The target is a helix-turn-helix domain containing protein from Bacillus.

Target sequence: MEADYIMLEQFNHGWSYQQINDFREMWKAGISVENISKVFKRKPQEVILLVYDQAEKRKVSPRSTGLEGL

Starting antibody Fv, numbered sequentially along each chain: VH: QVQLVQSGAEVKKPGSSVKVSCKASGGTFKYYLISWVRQAPGQGLEYLGYIFLPGDDTRYNQKFKGRVTITADKSTSTAYMELSSLRSEDTAVYYCAREDLLRSASDGPLYWGQGTMVTVSS VL: DVVMTQSPLSLPVTLGQPASISCRSSQSLLDFFGDSYLYWFQQRPGQSPRRLIYKASNRASGVPDRFSGSGSGTDFTLKISRVEAEDVGVYYCMQDLEGLWTFGQGTKLEIK

Predicted starting complex, target first:
Amino acid sequence: MEADYIMLEQFNHGWSYQQINDFREMWKAGISVENISKVFKRKPQEVILLVYDQAEKRKVSPRSTGLEGL
Amino acid sequence: QVQLVQSGAEVKKPGSSVKVSCKASGGTFKYYLISWVRQAPGQGLEYLGYIFLPGDDTRYNQKFKGRVTITADKSTSTAYMELSSLRSEDTAVYYCAREDLLRSASDGPLYWGQGTMVTVSS
Amino acid sequence: DVVMTQSPLSLPVTLGQPASISCRSSQSLLDFFGDSYLYWFQQRPGQSPRRLIYKASNRASGVPDRFSGSGSGTDFTLKISRVEAEDVGVYYCMQDLEGLWTFGQGTKLEIK
């Protein structure tokens, strides 16, 4: 069955490998999504998508503070 | 607590370059931005750009059209701002500022260097 | 290209009286989470700037409670409830939502 709707098309999905490496470091350190987005000048929603993508690939782990960090 | 110490005043001729350093001491937090801001005599503040540490992501104010380069040396905790093709209107006090990136959504502490006067005159 | 406009540009105030500075942005500074990315800085004569207020209304550490920020979206205000001699300087608003930092023109506060 063909899909009639593709979600989140309005967001930029592209990341460089350097950005992904820096993201993983900041996520492990507990840095908040808001502060991660400042580094890359990307929308918080785009960082949230990256969290999901990297968690699905088992490159990052859940953390007790969720998206806030701490 | 973080202290930022900048290099000393510079007098430069038009067409040359200047490289201002900003050395951080104190503080234990690993993830931060170093921003550069300038202020011409009697004028307001103007943003030049930043570098992310410990990575090296940079962004620049397009007004300067590639005349600004921001780098860092992690081993010495020193950031650098180089401005090339100097003009008389580049005469200003140049500040570095450090923003620590917190785990919470709150903005982290913001520390300022003492400023570096750069005078461009023929 | 976010433009930050302050008023007044010059603000003479009697010691002990309140002061109020306006800042308007050309675009909304609200983010996805509902925070307004508007900041207030103080620059005393001959000194580096210091941040007073972050995200419109939050006092930075060490800032006296006579300073308060308010507003959201496009219209913001910095208030000083009782001006003291040490408050002399230039006050800047700044946005950090879109692109790189953009500063207002500054408001020079003086004791008359």

All structures and binding effects here are computed predictions, not experimental measurements.

## Mutant 1: conservative swaps

H:R59K, H:L102V and L:F32L together are expected to hurt (H: and L: mark the binder's heavy and light chains; target residues have no prefix). In the starting design, the incumbent, H:R59 hydrogen-bonds to the F40 backbone, the H:L102 backbone bonds to S32 and N35, and L:F32 rests against Q45. The mutant cannot be placed reliably, so which contacts suffer is unknown.

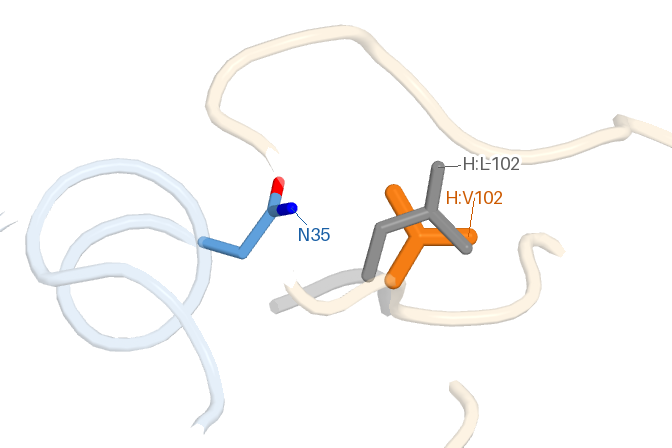
H:L102V beside N35, with the old side chain gray, the new one orange and the target blue. These views use one predicted model apiece and draw its polar contacts as dashes; a bond that most other predictions lack is treated as absent in the text.

## Mutant 2: across the heavy loops

Combining H:Y31R, H:F52M and H:R103L is expected to hurt badly. The incumbent's H:Y31 covers E25, M26, A29 and I31, H:F52 meets D22, M26 and V39, and H:R103 bonds to the A29 backbone. Removing both rings from this largely nonpolar patch may be costly, though no dependable pose confirms it.

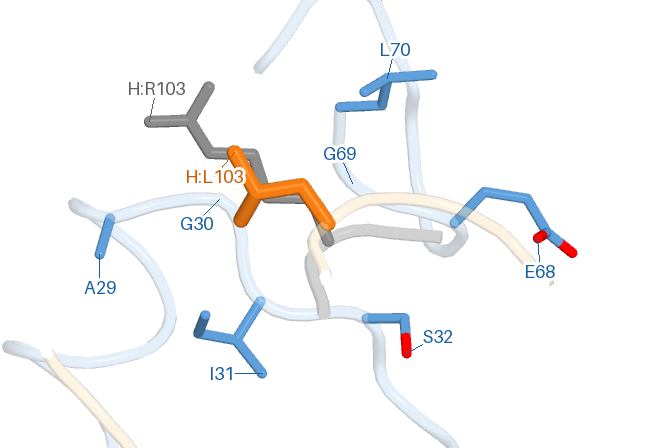
H:R103L, overlaid on the incumbent's pose, near A29, I31, S32 and L70.

## Mutant 3: CDR-H3 charges

H:Y31F, H:E99Q, H:R103Q and H:D107G are expected to hurt as a set. In the incumbent, H:E99 and H:D107 form salt bridges with K38, which glutamine and glycine cannot do. Lost charge pairing is a plausible cause, but the new contacts are uncertain.

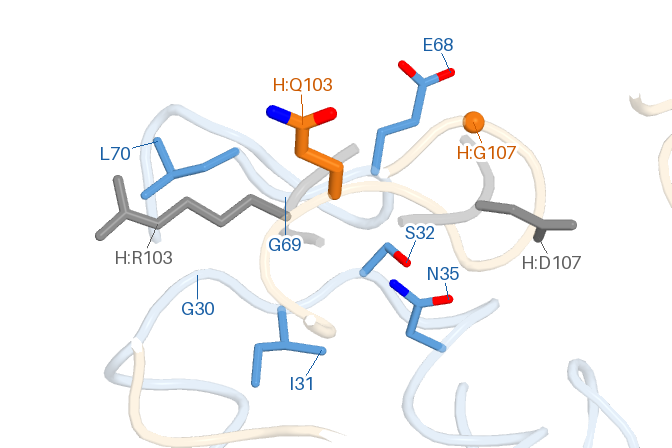
H:R103Q and H:D107G near I31, S32, N35 and L70.

## Mutant 4: CDR-H3 and CDR-L3

H:L101Y, H:L102T, H:S106R and L:D96W are expected to hurt severely. The original heavy-chain residues all engage N35, and L:D96 pairs with K41. Tryptophan forfeits that salt bridge, and the larger side chains may crowd the target helix, although the mutant's placement is unresolved.

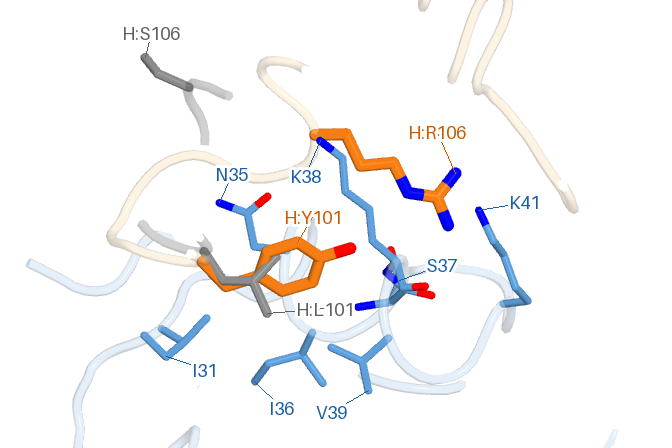
H:L101Y and H:S106R, overlaid on the incumbent's pose, near N35, K38 and V39.

## Mutant 5: aromatic sizes

With H:F52V, L:Y37W and L:Y39W, the changes are expected to hurt greatly. Both tyrosines only graze K38 in the incumbent, whereas H:F52 lies against M26 and V39. Valine may be too short to replace that ring; without a trustworthy pose, crowding by the tryptophans is also possible.

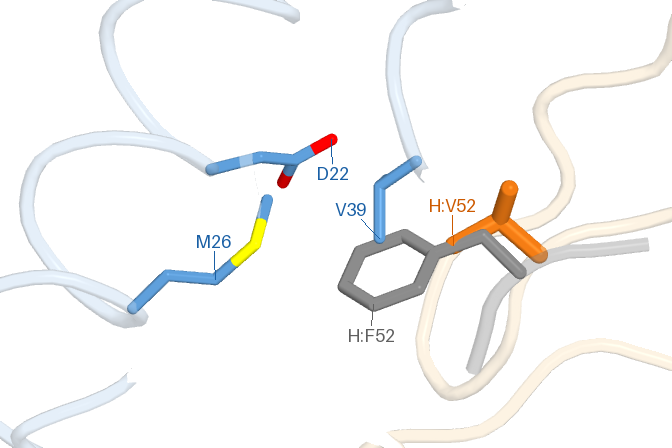
H:F52V with D22, M26 and V39.

## Mutant 6: two rings and an arginine

The set H:Y50V, H:R103S and L:F33K is expected to hurt badly. It removes the side chains that bond to the backbones of V39 and A29, along with the L:F33 ring against E34 and P44. The mutant's model is too uncertain to separate these losses.

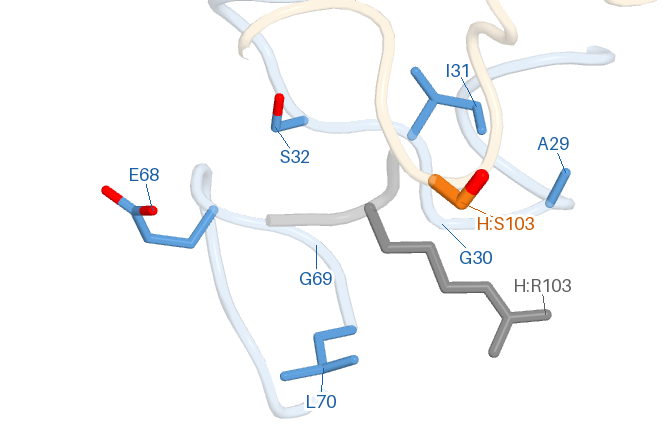
H:R103S, overlaid on the incumbent's pose, near A29, G30, I31 and L70.

## Mutant 7: near E34 and K41

H:R59Q, H:A105E and L:G99L are expected to hurt substantially. H:A105 sits against E34, so glutamate could bring repulsion, while H:R59 and, faintly, L:G99 touch K41, where leucine may not fit. These are inferences from the incumbent, since no reliable new pose emerges.

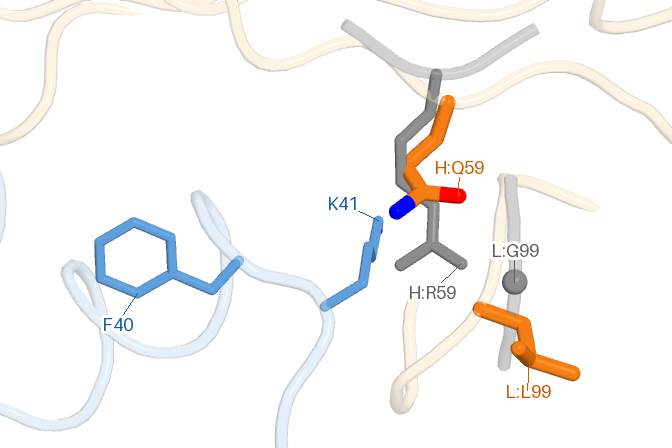
H:R59Q and L:G99L beside F40 and K41.

## Mutant 8: CDR-H1 and both third loops

Together, H:F29Q, H:Y31R, H:L102I and L:G99L are expected to hurt severely. The H:F29 and H:Y31 rings both lie against I31, and polar replacements probably suit that hydrocarbon poorly. The new contacts are unresolved, and the starting design remains the incumbent.

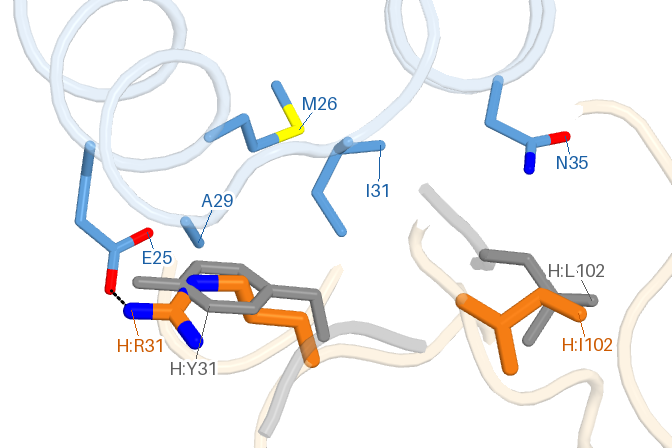
H:Y31R and H:L102I near E25, M26, I31 and N35.

## Mutant 9: CDR-H2 and both first loops

H:Y31F, H:P54L, H:D57I and L:D31S are expected to help, and all pass into the new incumbent. H:L54 reaches E25 and M26, where proline made no lasting contact. H:I57 replaces an acid lying close to D22, keeps F40 and adds V39. H:F31 retains A29 and I31 but loses E25 and M26, and L:31 makes no consistent contact in either form.

Less repulsion and better nonpolar coverage probably contribute, but no change is isolated. The pose also shifts: L:F32 gains P44 and I48, while H:L102 loses its backbone bond to S32.

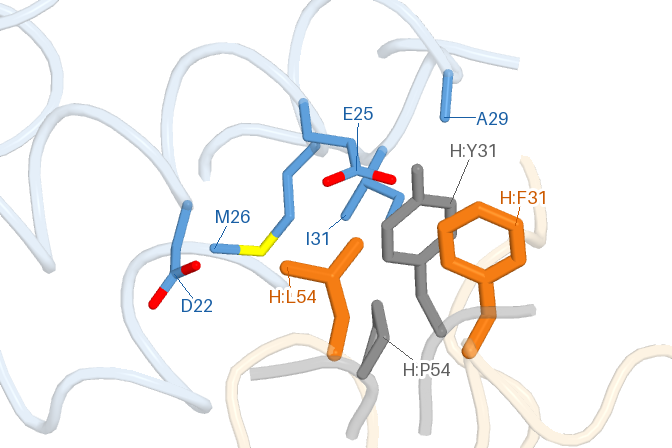
H:Y31F and H:P54L with D22, E25, M26, A29 and I31.

## Mutant 10: serines in and out

H:L54S, H:R103S and the reversion L:S31D are expected to hurt. Serine at H:54 loses leucine's contacts with E25 and M26; the salt bridge from H:K30 to E25 and the contact of H:I57 with V39 also disappear. H:R103 now only skims the target and L:31 remains unengaged, so losing leucine seems the likeliest cause.

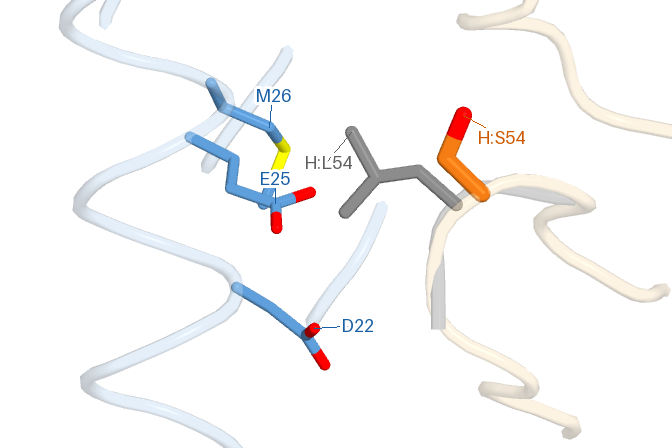
H:L54S beside D22, E25 and M26.

## Mutant 11: proline, threonine and aspartate

The combination of H:L53P, H:L102T and L:Y37D is expected to help and becomes the incumbent. L:D37 trades tyrosine's hydrogen bond to E34 for a salt bridge with K38, which may outweigh having an acid near E34. H:T102 meets I31 where leucine met A29. H:53 makes no steady contact before or after, so any effect of proline is presumably on loop shape. The credit cannot be divided.

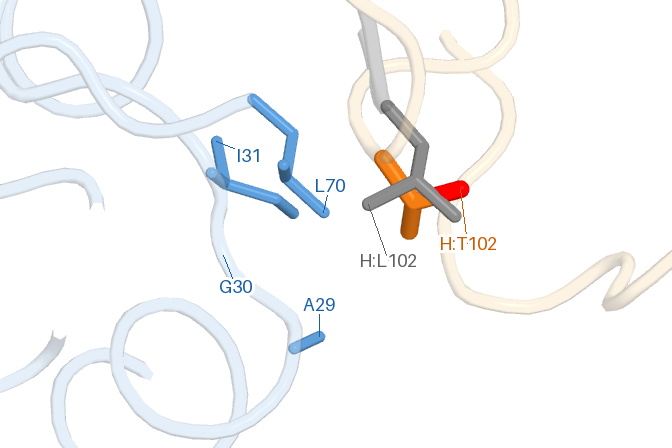
H:L102T near A29, G30, I31 and L70.

## Mutant 12: smaller side chains

Trimming through H:T102G, H:S104A and L:F32V is expected to hurt. Valine keeps P44 but loses the ring's contacts with Q45 and I48, and glycine only brushes I31. The backbone bond to L70 passes from H:S104 to H:A105, so reduced packing is the more likely explanation.

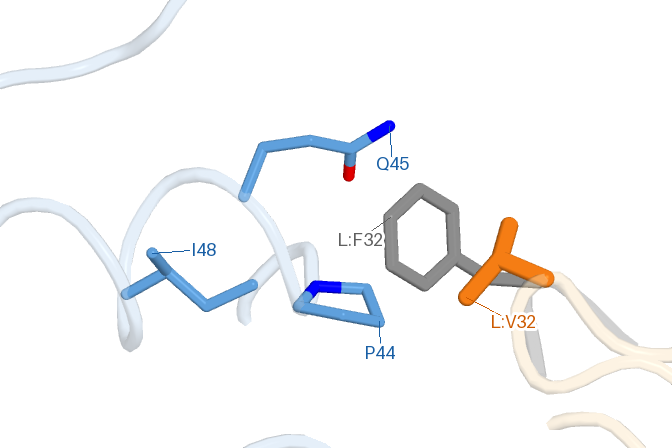
L:F32V with P44, Q45 and I48.

## Mutant 13: moving the rings

H:L33F, H:F52I, H:L101F and H:S104N are expected to hurt greatly. In the incumbent, H:F52 covers M26 and V39, H:L33 just reaches V39, and H:L101 meets I31 and N35. Redistributing bulk here may spoil the fit, but the mutant cannot be positioned with confidence.

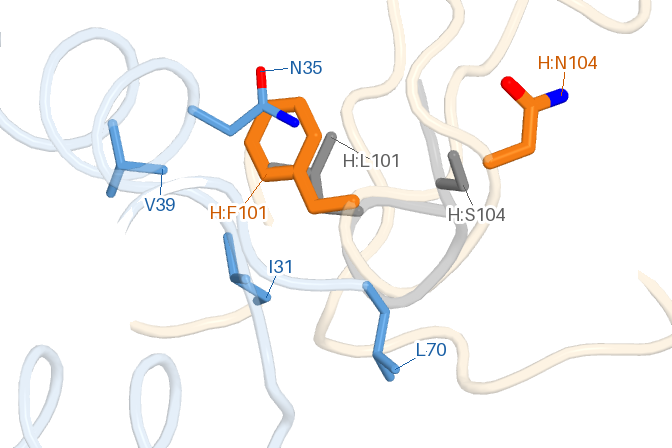
H:L101F and H:S104N near I31, N35, V39 and L70.

## Mutant 14: leucines and CDR-L1

No appreciable difference is expected from H:Y32L, H:R103L, L:S36T and L:D37N, so the incumbent stays. The first three positions have little or no target contact in either design. L:N37 gives up the K38 salt bridge but replaces repulsion from E34 with a hydrogen bond, plausibly an even trade.

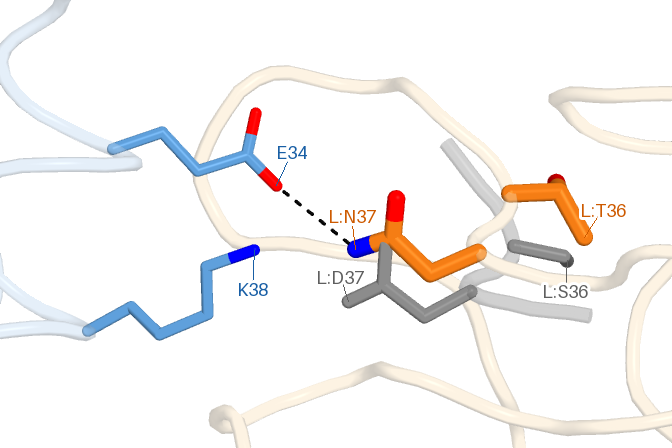
L:D37N and L:S36T beside E34 and K38.

## Mutant 15: polar groups and a tryptophan

H:Y50D, H:R59W, H:L101N and L:F32Q are expected to hurt badly. H:D50 exchanges tyrosine's bonds to the K38 and V39 backbones for a salt bridge with K41, and H:W59 keeps contact with K41 without arginine's like charge. However, H:N101 loses I31, and L:Q32 loses P44 and I48. The lost nonpolar contact may outweigh the better charge matching.

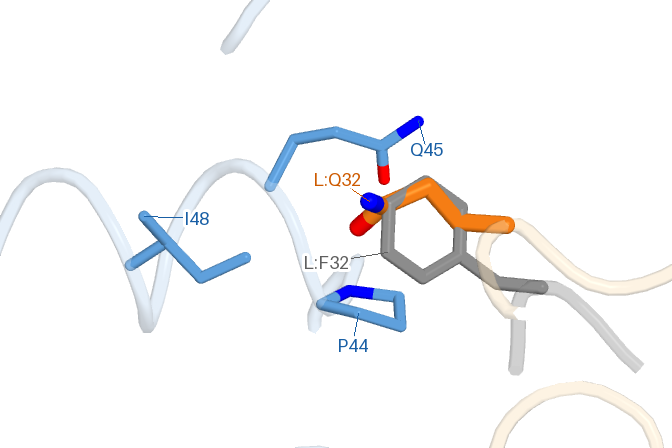
L:F32Q with P44, Q45 and I48.

## Mutant 16: around K38 and V39

H:Y50N, H:L101F and L:D96G are expected to leave binding about the same, and are not kept. H:N50 loses tyrosine's hydrogen bonds, and L:G96 keeps a backbone bond to K38 but not the salt bridge. H:F101 holds I31 and N35 and adds V39, perhaps compensating. Phenylalanine can therefore fit here, despite its presence in mutant 13.

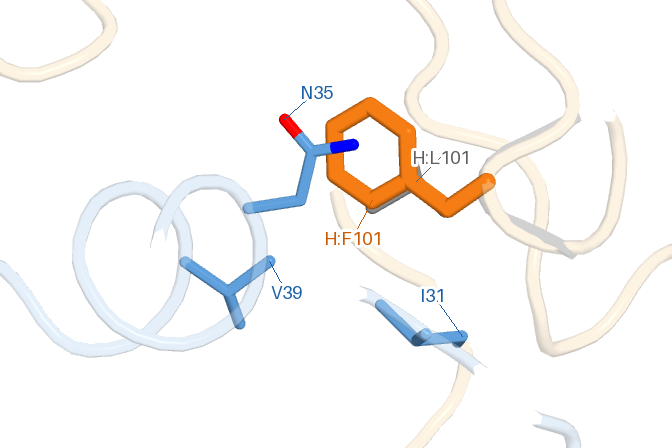
H:L101F with I31, N35 and V39.

## The resulting design

Mutant 11 is best overall, carrying H:Y31F, H:L53P, H:P54L, H:D57I, H:L102T, L:D31S and L:Y37D. Together they are expected to help greatly relative to the start, with moderate confidence in the modelled interface.

Final sequence: VH: QVQLVQSGAEVKKPGSSVKVSCKASGGTFKFYLISWVRQAPGQGLEYLGYIFPLGDITRYNQKFKGRVTITADKSTSTAYMELSSLRSEDTAVYYCAREDLTRSASDGPLYWGQGTMVTVSS VL: DVVMTQSPLSLPVTLGQPASISCRSSQSLLSFFGDSDLYWFQQRPGQSPRRLIYKASNRASGVPDRFSGSGSGTDFTLKISRVEAEDVGVYYCMQDLEGLWTFGQGTKLEIK

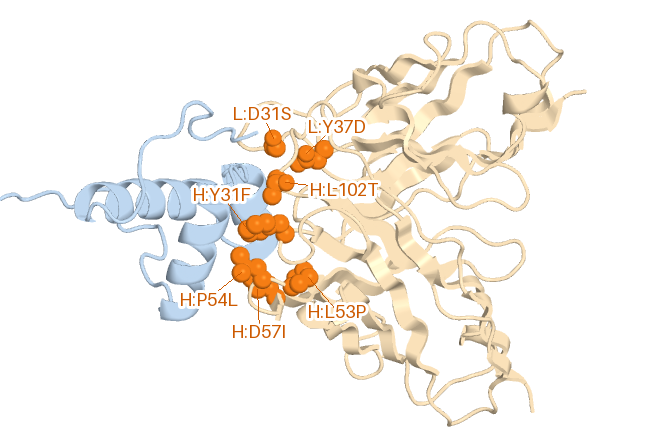
The final complex, with the target pale blue, the binder pale orange and the changed side chains as orange spheres.

## What the predictions favor

The predictions favor nonpolar coverage of M26, A29, I31, V39 and F40, with rings at H:31 and H:52, aliphatic side chains at H:54 and H:57, and a hydrophobic residue at H:101. They also favor rings at L:32 and L:33 over the patch formed by V33, P44, Q45 and I48. Among polar contacts, H:K30 pairs with E25, L:K55 with E34, and L:D37 and L:D96 with K38, while H:Y50 bonds to the target backbone. The last three can each be replaced in some combinations without predicted cost.

The predictions argue against removing the ring at H:52 or L:32, placing arginine at H:31, putting small polar residues at H:54 or H:101, or leaving an acid near D22. Every mutant replacing H:R59 also fares worse, which its contacts do not clearly explain. Because changes always come in groups, each single-position preference remains an inference.